# Tuning an antibody Fv against an antibiotic biosynthesis monooxygenase

The target is an antibiotic biosynthesis monooxygenase from Actinomycetes.

Target sequence: MYVCVNRIRVIGSTEEYERVYREGSDFMATLPGHVRHKLLRSQREPAVYFSVAEWTDAESYRRMCEVPKVREIFDQVSDIIELENHECLIAYQGE

Starting Fv, numbered sequentially along each chain: VH: QVQLVQSGGEVKKPGASVKVSCKASGYTYGLRGVSWVRQAPGQGLEWMGWINANEGLIKYAQKVQGRVSMTIDTHTSTANMELRSLRSDDTAVYYCAKLNGFIIGGFYFLDIAVWGQGTTVTVSS VL: DVVMTQSPLSLPVTLGQPASISCRSSQSLVDRSGLNSLSWFQQRPGQSPRRLIYKVSKRASGVPDRFSGSGSGTDFTLKISRVEAEDVGVYYCMQNLQGLYTFGGGTKVEIK

The predicted pose of the binder on its target:
Amino acid sequence: MYVCVNRIRVIGSTEEYERVYREGSDFMATLPGHVRHKLLRSQREPAVYFSVAEWTDAESYRRMCEVPKVREIFDQVSDIIELENHECLIAYQGE
Amino acid sequence: QVQLVQSGGEVKKPGASVKVSCKASGYTYGLRGVSWVRQAPGQGLEWMGWINANEGLIKYAQKVQGRVSMTIDTHTSTANMELRSLRSDDTAVYYCAKLNGFIIGGFYFLDIAVWGQGTTVTVSS
Amino acid sequence: DVVMTQSPLSLPVTLGQPASISCRSSQSLVDRSGLNSLSWFQQRPGQSPRRLIYKVSKRASGVPDRFSGSGSGTDFTLKISRVEAEDVGVYYCMQNLQGLYTFGGGTKVEIK
């Protein structure tokens, strides 16, 4: 399991960002190796989000990043967000 | 609304160094990326380099490689550019500009967006 | 280094008429996924530059829809459908292939 965690600061419209995220995650869900996505609103920091995306392996994540339509989705938000990307493996998972 | 406010103009002699500051205001996340561009009198824009604190990456234009250093303090939202061994053809207006976007999956989604007001550096003997 | 060549260097225009600025790169700006990346900036007299267009054809926030960008590979165009007095200034294209930026030499737009 390959988990991508992003901290996102929206510097444009949060409504626009959430709309693009939903459309983008719907498309990414059609790609091989997608498991699930969540977009979380910070309750402490206004206009801050965390995304958690699970992929079966690093290779499926890399293939997703190379898809032209995924690249276009990233382009839609490149001007309205700042993003800190973390590619992770699960160190512990409780019940 | 983000603003970039630069340090005041400077007059320097050949061989000296100059340090231009760039501070973001109206921005609570902290300045994470800055590009530097200069414009000699009556001339076009010339890219000097950028720094991206999120990736820990710096790129310099070849023309200034070896003479330039760029830093960013994300806690104070302050970027600095230092140009050493000044020559008369370094006389220019120096702009900082916010580096928008991110690097993901090995792809560069970076561009130059909000610009500072410019800092005039005059190098004369 | 990628060299960006703009034409014309000076463009006198009549208010309300269209204007077109060309930008040509010394090598293809197509990345490994087949997408181009080129930006256009406007510098009004006495002001800092501002971004007009990025990713060839996307208008930056607050840019009027009379500005449009097009092109691919090595040839790119900025068009103003109806020139207004506030459009006076110098226009620059910029490539950002692989995070290394190069500006064109600029095109000065003036009202005649």

All structures and binding effects here are computed predictions that await experimental testing.

## Variant 1

Heavy-chain Y27N with light-chain Y54F leaves the calculation essentially indifferent, so the starting design remains the parent sequence. The short asparagine loses the tyrosine's packing against target I11 and its hydrogen bond to target E82, though new contacts from heavy-chain N54 to target L83 and E84 may compensate. Light-chain F54 still rests against target D79 without the hydroxyl.

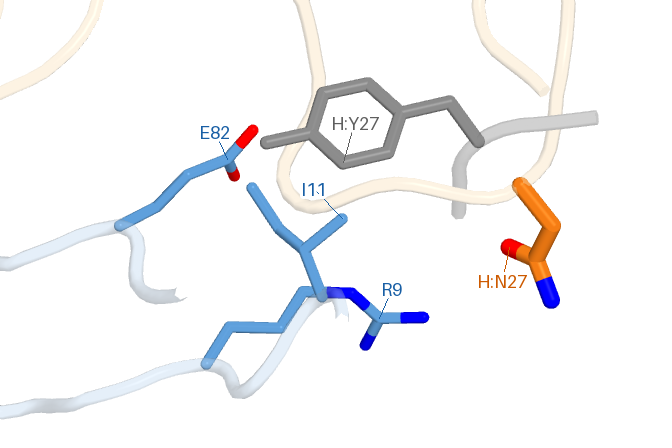
Heavy-chain Y27N, with the old side chain gray, the new one orange, and target R9, I11 and E82 blue. The close-ups each come from a single predicted structure, whose polar contacts are dashed; a bond that most other predictions lack is treated as absent in the text.

## Variant 2

Heavy-chain R32K/F102H is strongly disfavored by the calculation, and the antibody cannot be placed reliably. In the parent sequence, heavy-chain R32 only grazes the target, whereas F102, in CDR-H3, nestles among target F74, V77, S78, I81 and L83. A polar histidine probably suits this largely hydrophobic patch poorly, although neither mutation is tested alone.

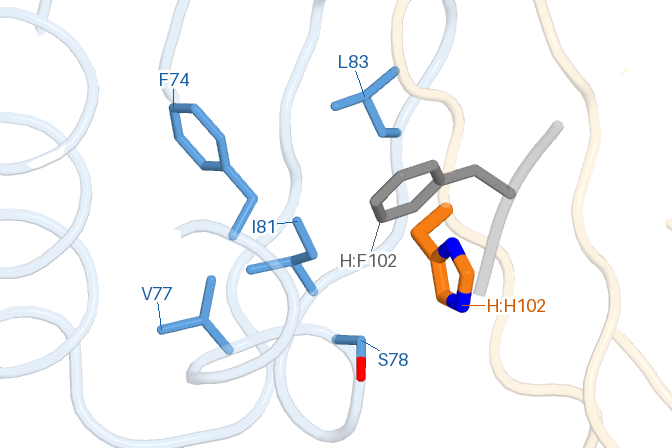
Heavy-chain F102H with target F74, V77, S78, I81 and L83.

## Variant 3

The calculation strongly favors heavy-chain F109Y with light-chain R32D, and both enter the parent sequence. Tyrosine keeps the ring's contacts with target R71, F74 and D75 and adds a hydrogen bond to R71. Light-chain position 32 has no stable contact before or after, but an acid may suit a loop that already engages the positive target R71. Either mutation could supply the gain.

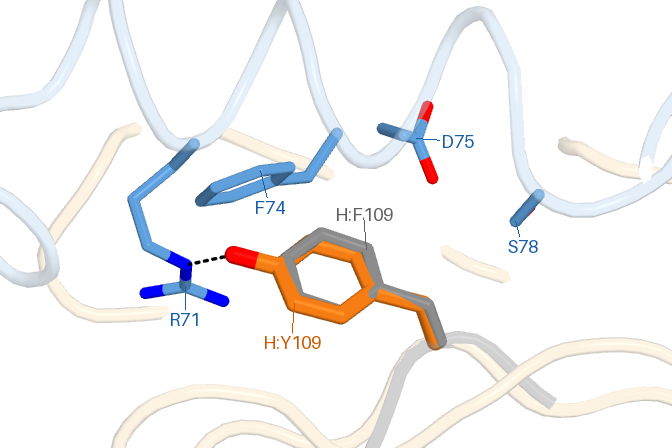
Heavy-chain F109Y with target R71, F74, D75 and S78.

## Variant 4

Heavy-chain Y27R/N54S/Y109H plus light-chain Y54F is strongly disfavored. The heavy-chain mutations remove hydrogen bonds to target E82, the L83 backbone and R71, respectively. The histidine bonds to target D75 instead, but loses contact with F74. Since light-chain F54 keeps its contact, the heavy-chain losses seem the likelier cause.

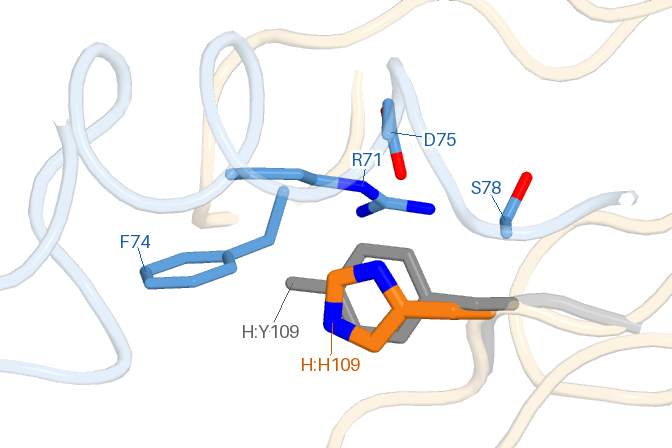
Heavy-chain Y109H with target R71, F74, D75 and S78.

## Variant 5

The calculation heavily disfavors heavy-chain K98G/G101L/F102L/Y109T and yields no dependable complex. Glycine cannot form the lysine's salt bridge to target E82, and both replaced aromatic rings lie against target F74 in the parent sequence. Removing so much CDR-H3 support at once plausibly explains the result.

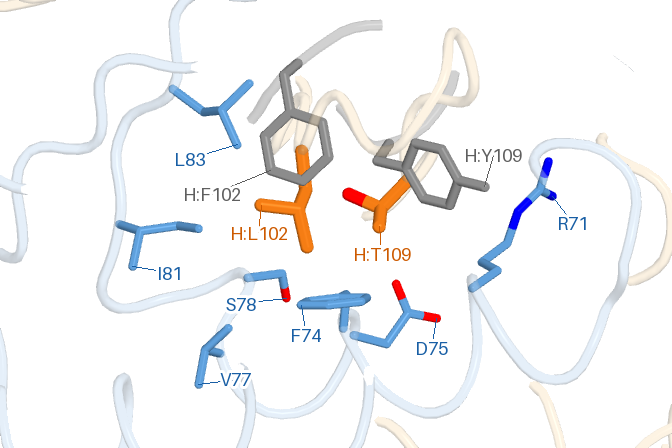
Heavy-chain F102L/Y109T with target residues including R71, F74 and L83.

## Variant 6

Combining heavy-chain Y27N/G105F with light-chain L35W/Y54K is strongly disfavored, and the binding geometry becomes uncertain. In the parent sequence, light-chain L35 fits against target R71, E72 and D75, while heavy-chain G105 brushes target C65 and E87. Large rings may crowd these sites.

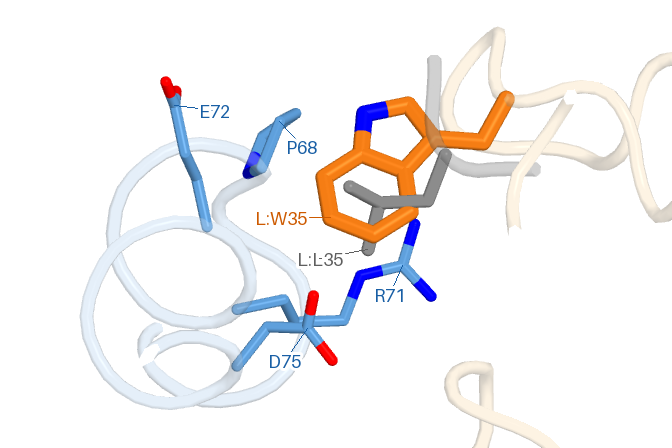
Light-chain L35W with target P68, R71, E72 and D75.

## Variant 7

Heavy-chain Y27R/Y29H/G101Q/F107N is sharply disfavored, with no trustworthy arrangement to inspect. The original tyrosines together cover target R9 and E82, and the phenylalanine meets target C65, E66 and R71. More polar replacements may sacrifice that packing.

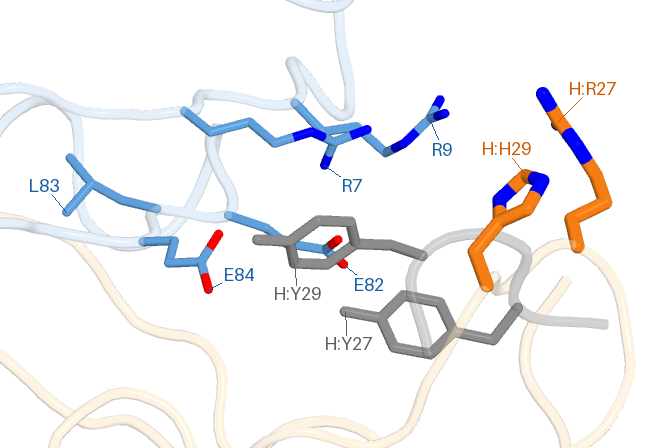
Heavy-chain Y27R/Y29H laid onto the parent's pose, with target R7, R9, E82, L83 and E84.

## Variant 8

The calculation disfavors heavy-chain F107H with light-chain S33A. Histidine preserves the ring's contacts and adds a hydrogen bond to target E66, while alanine gives up the serine's hydrogen bond to target R71. The new bond may not repay the lost one.

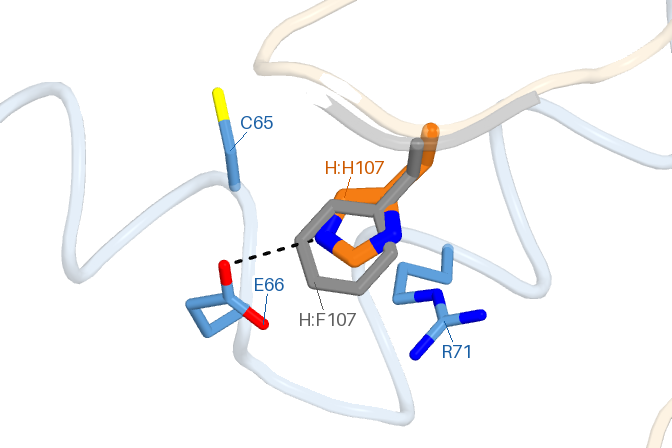
Heavy-chain F107H with target C65, E66 and R71.

## Variant 9

Heavy-chain T28N/G105A/F107H with light-chain S33A is favored and becomes the parent sequence. The added methyl of heavy-chain A105 meets target C65, heavy-chain H107 hydrogen-bonds to both target E66 and R71, and light-chain D32 gains a salt bridge to that arginine.

Only heavy-chain T28N/G105A separates this from variant 8, so that pair makes the difference. G105A is the likelier contributor, since position 28 merely skims target R9 either way.

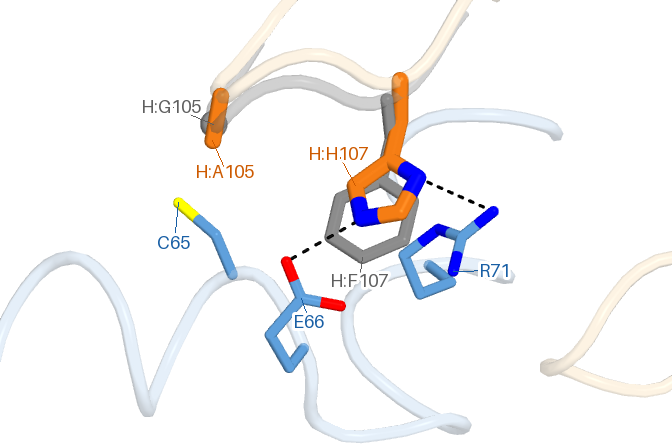
Heavy-chain G105A/F107H with target C65, E66 and R71.

## Variant 10

Heavy-chain Y27V/I104R/Y109D plus light-chain D31L is strongly disfavored, and the model settles on no reliable complex. Charged residues replace the isoleucine and tyrosine lying against hydrophobic target F74, while leucine cannot maintain the light-chain D31 salt bridge to target R71. Any of these could be costly.

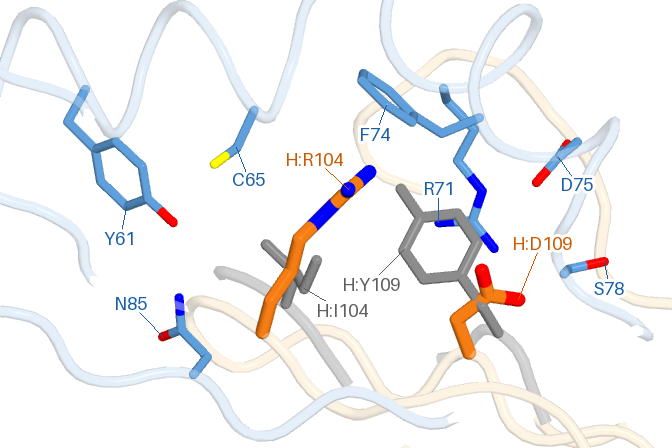
Heavy-chain I104R/Y109D with target residues including R71, F74 and D75.

## Variant 11

Heavy-chain N28T/Y29E/G33N/H107F is neither favored nor disfavored, so the parent sequence stays. The glutamate forms salt bridges with target R7 and R9, while the phenylalanine retains packing but loses hydrogen bonds to target E66 and R71. A salt bridge from heavy-chain R32 to target E84 also disappears. Gains and losses may cancel.

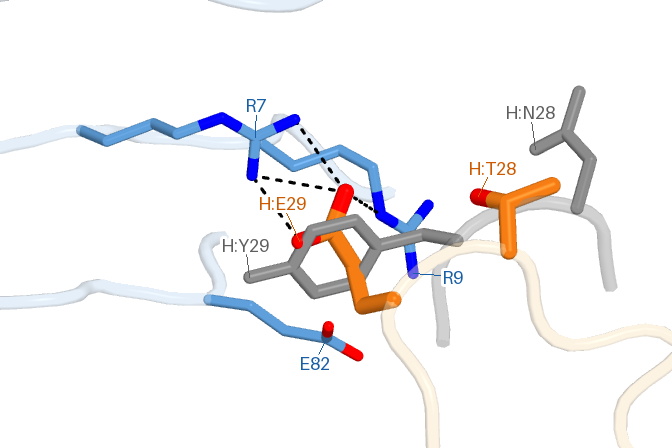
Heavy-chain N28T/Y29E with target R7, R9 and E82.

## Variant 12

The calculation strongly disfavors heavy-chain Y29D/I58T/H107Y with light-chain L100R. Aspartate also pairs with target R7 and R9, but sits near the negative E82. The new tyrosine loses the histidine's hydrogen bonds, and bonds to target D79 and L83 vanish elsewhere. Repulsion and lost bonds may outweigh the salt bridges; the other mutated sites make no stable target contact.

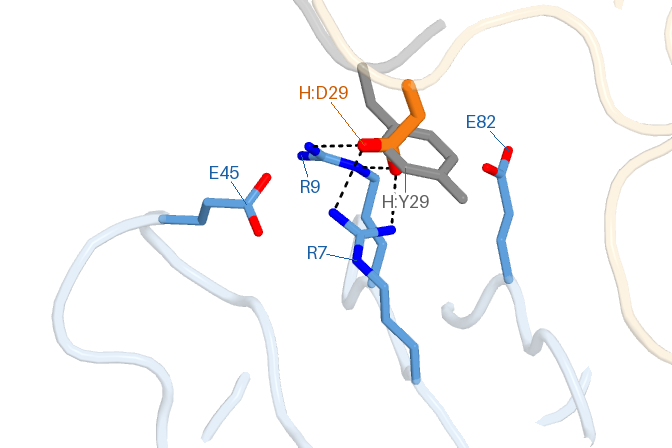
Heavy-chain Y29D with target R7, R9, E45 and E82.

## Variant 13

Heavy-chain F102Y/Y109F with light-chain L35G/Y54R is heavily disfavored. Heavy-chain Y102 retains only target L83 from its hydrophobic patch, heavy-chain F109 keeps only packing against target R71, and light-chain G35 loses the helix. Light-chain R54 gains polar contacts with target D75 and S78, but these apparently cannot replace so much packing.

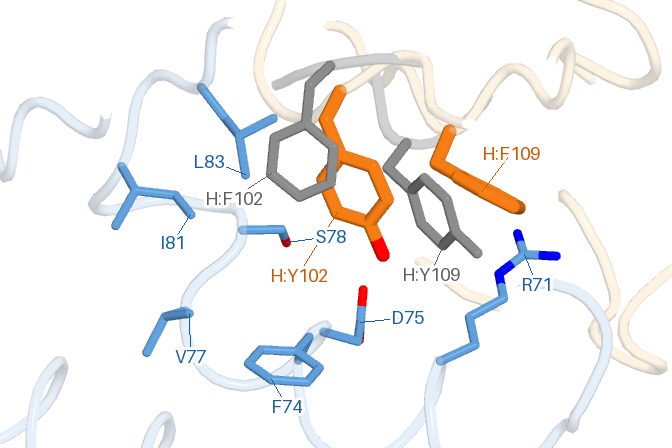
Heavy-chain F102Y/Y109F with target residues including R71, F74 and L83.

## Variant 14

Heavy-chain N28V/G101L/I104P plus light-chain D32E is strongly disfavored, leaving the antibody's placement unresolved. In the parent sequence, heavy-chain G101 bonds backbone to backbone with target S78, and heavy-chain I104 contacts target F74. Replacing a flexible glycine and introducing a rigid proline could distort this loop.

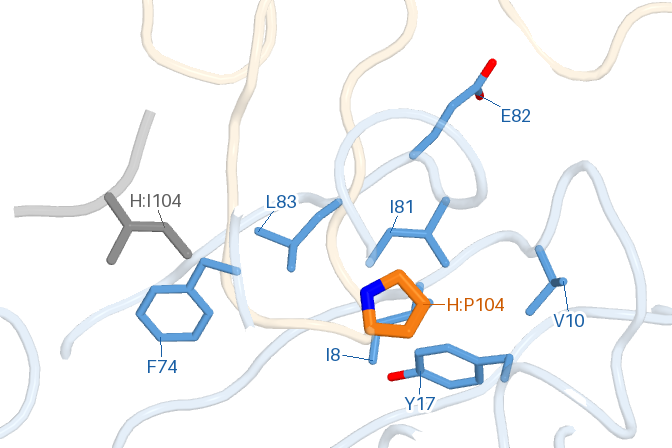
Heavy-chain I104P laid onto the parent's pose, with target residues including F74, I81 and L83.

## Variant 15

The calculation favors heavy-chain N54D/E55A/L57E with light-chain V30E, making this the parent sequence. The contacts do not explain why. Heavy-chain D54 lies against target L83 and E84, but loses the hydrogen bond to the L83 backbone and brings negative charge near target E82 and E84. The other new residues make no lasting target contact.

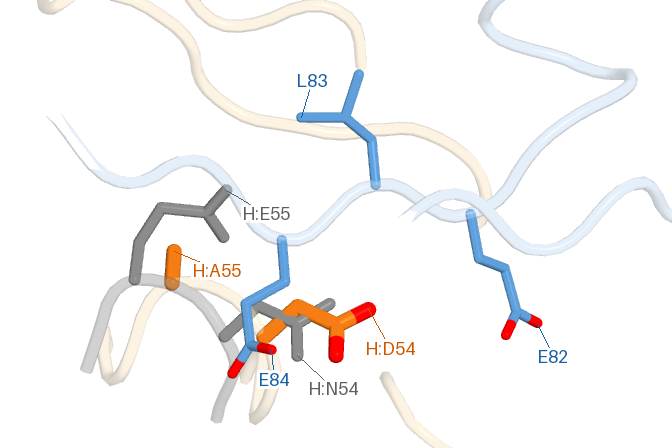
Heavy-chain N54D/E55A with target E82, L83 and E84.

## Variant 16

Heavy-chain D54N/H107F comes out about level and is not carried forward. Asparagine removes the like-charge pairing with target E82 and E84, while phenylalanine trades hydrogen bonds to target E66 and R71 for contact with C65. Either the effects offset each other, or neither reversion matters much.

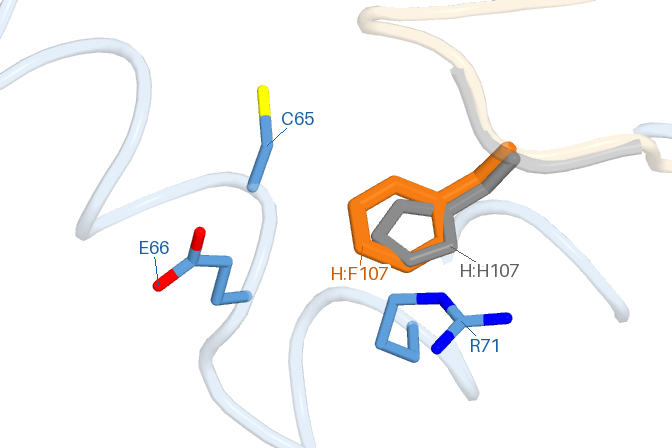
Heavy-chain H107F with target C65, E66 and R71.

## Variant 17

Heavy-chain Y29F/D54F/H107F with light-chain A33N is strongly disfavored, and no convincing complex emerges. Heavy-chain H107F appears in tolerated variants, so suspicion falls elsewhere, perhaps on added bulk at heavy-chain position 54, beside target L83 and E84, or light-chain position 33, beside target P68 and R71.

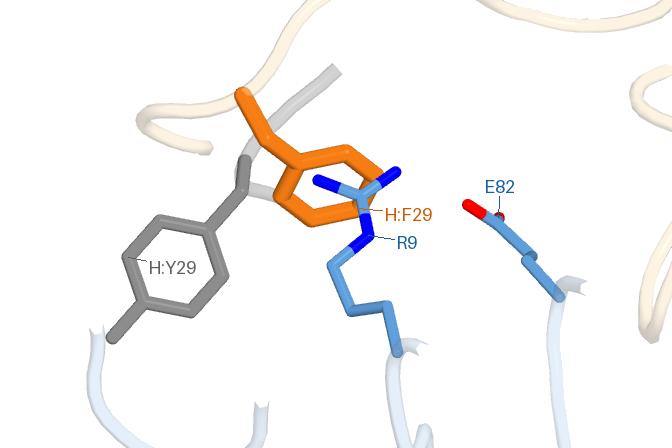
Heavy-chain Y29F laid onto the parent's pose, with target R9 and E82.

## Variant 18

Heavy-chain Y29R/D54E is disfavored by the calculation. Arginine gains a salt bridge with target E84 but approaches the positive target R7. Glutamate remains near the negative target E84 and loses contact with L83. Repulsion and reduced packing probably outweigh the new bridge.

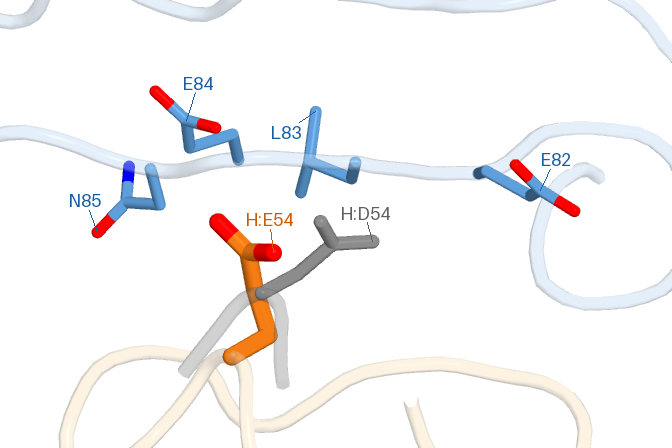
Heavy-chain D54E with target E82, L83, E84 and N85.

## The resulting design

Variant 15 is the best overall, strongly favored over the start and with a confidently predicted interface. It carries heavy-chain T28N/N54D/E55A/L57E/G105A/F107H/F109Y and light-chain V30E/R32D/S33A.

Final sequence: VH: QVQLVQSGGEVKKPGASVKVSCKASGYNYGLRGVSWVRQAPGQGLEWMGWINADAGEIKYAQKVQGRVSMTIDTHTSTANMELRSLRSDDTAVYYCAKLNGFIIAGHYYLDIAVWGQGTTVTVSS VL: DVVMTQSPLSLPVTLGQPASISCRSSQSLEDDAGLNSLSWFQQRPGQSPRRLIYKVSKRASGVPDRFSGSGSGTDFTLKISRVEAEDVGVYYCMQNLQGLYTFGGGTKVEIK

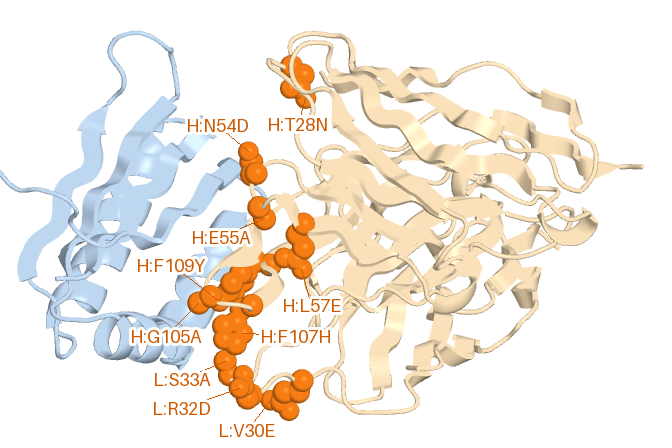
The final complex, with the target pale blue, the binder pale orange, and side chains that differ from the start as orange spheres.

## What this target wants from a binder

The predictions favor a hydrophobic CDR-H3 center, with heavy-chain F102, I104 and Y109 gathered around target F74. Around target R71 they favor hydrogen-bonding rings and acids: heavy-chain Y109 and H107, and light-chain D31 and D32. Phenylalanine also appears acceptable at heavy-chain position 107, and a small alanine at 105 seems to suit target C65.

The favored designs keep heavy-chain K98 paired with target E82, light-chain R51 with target D79, heavy-chain Y29 against target R9, and light-chain L35 against the target helix.

The predictions disfavor variants that put polar or charged groups at heavy-chain 102 or 104, proline at 104, bulk at 101 or 105, or a smaller residue at 109. New salt bridges do not appear to compensate for lost packing. Because every variant combines mutations, these preferences at single positions remain inferences.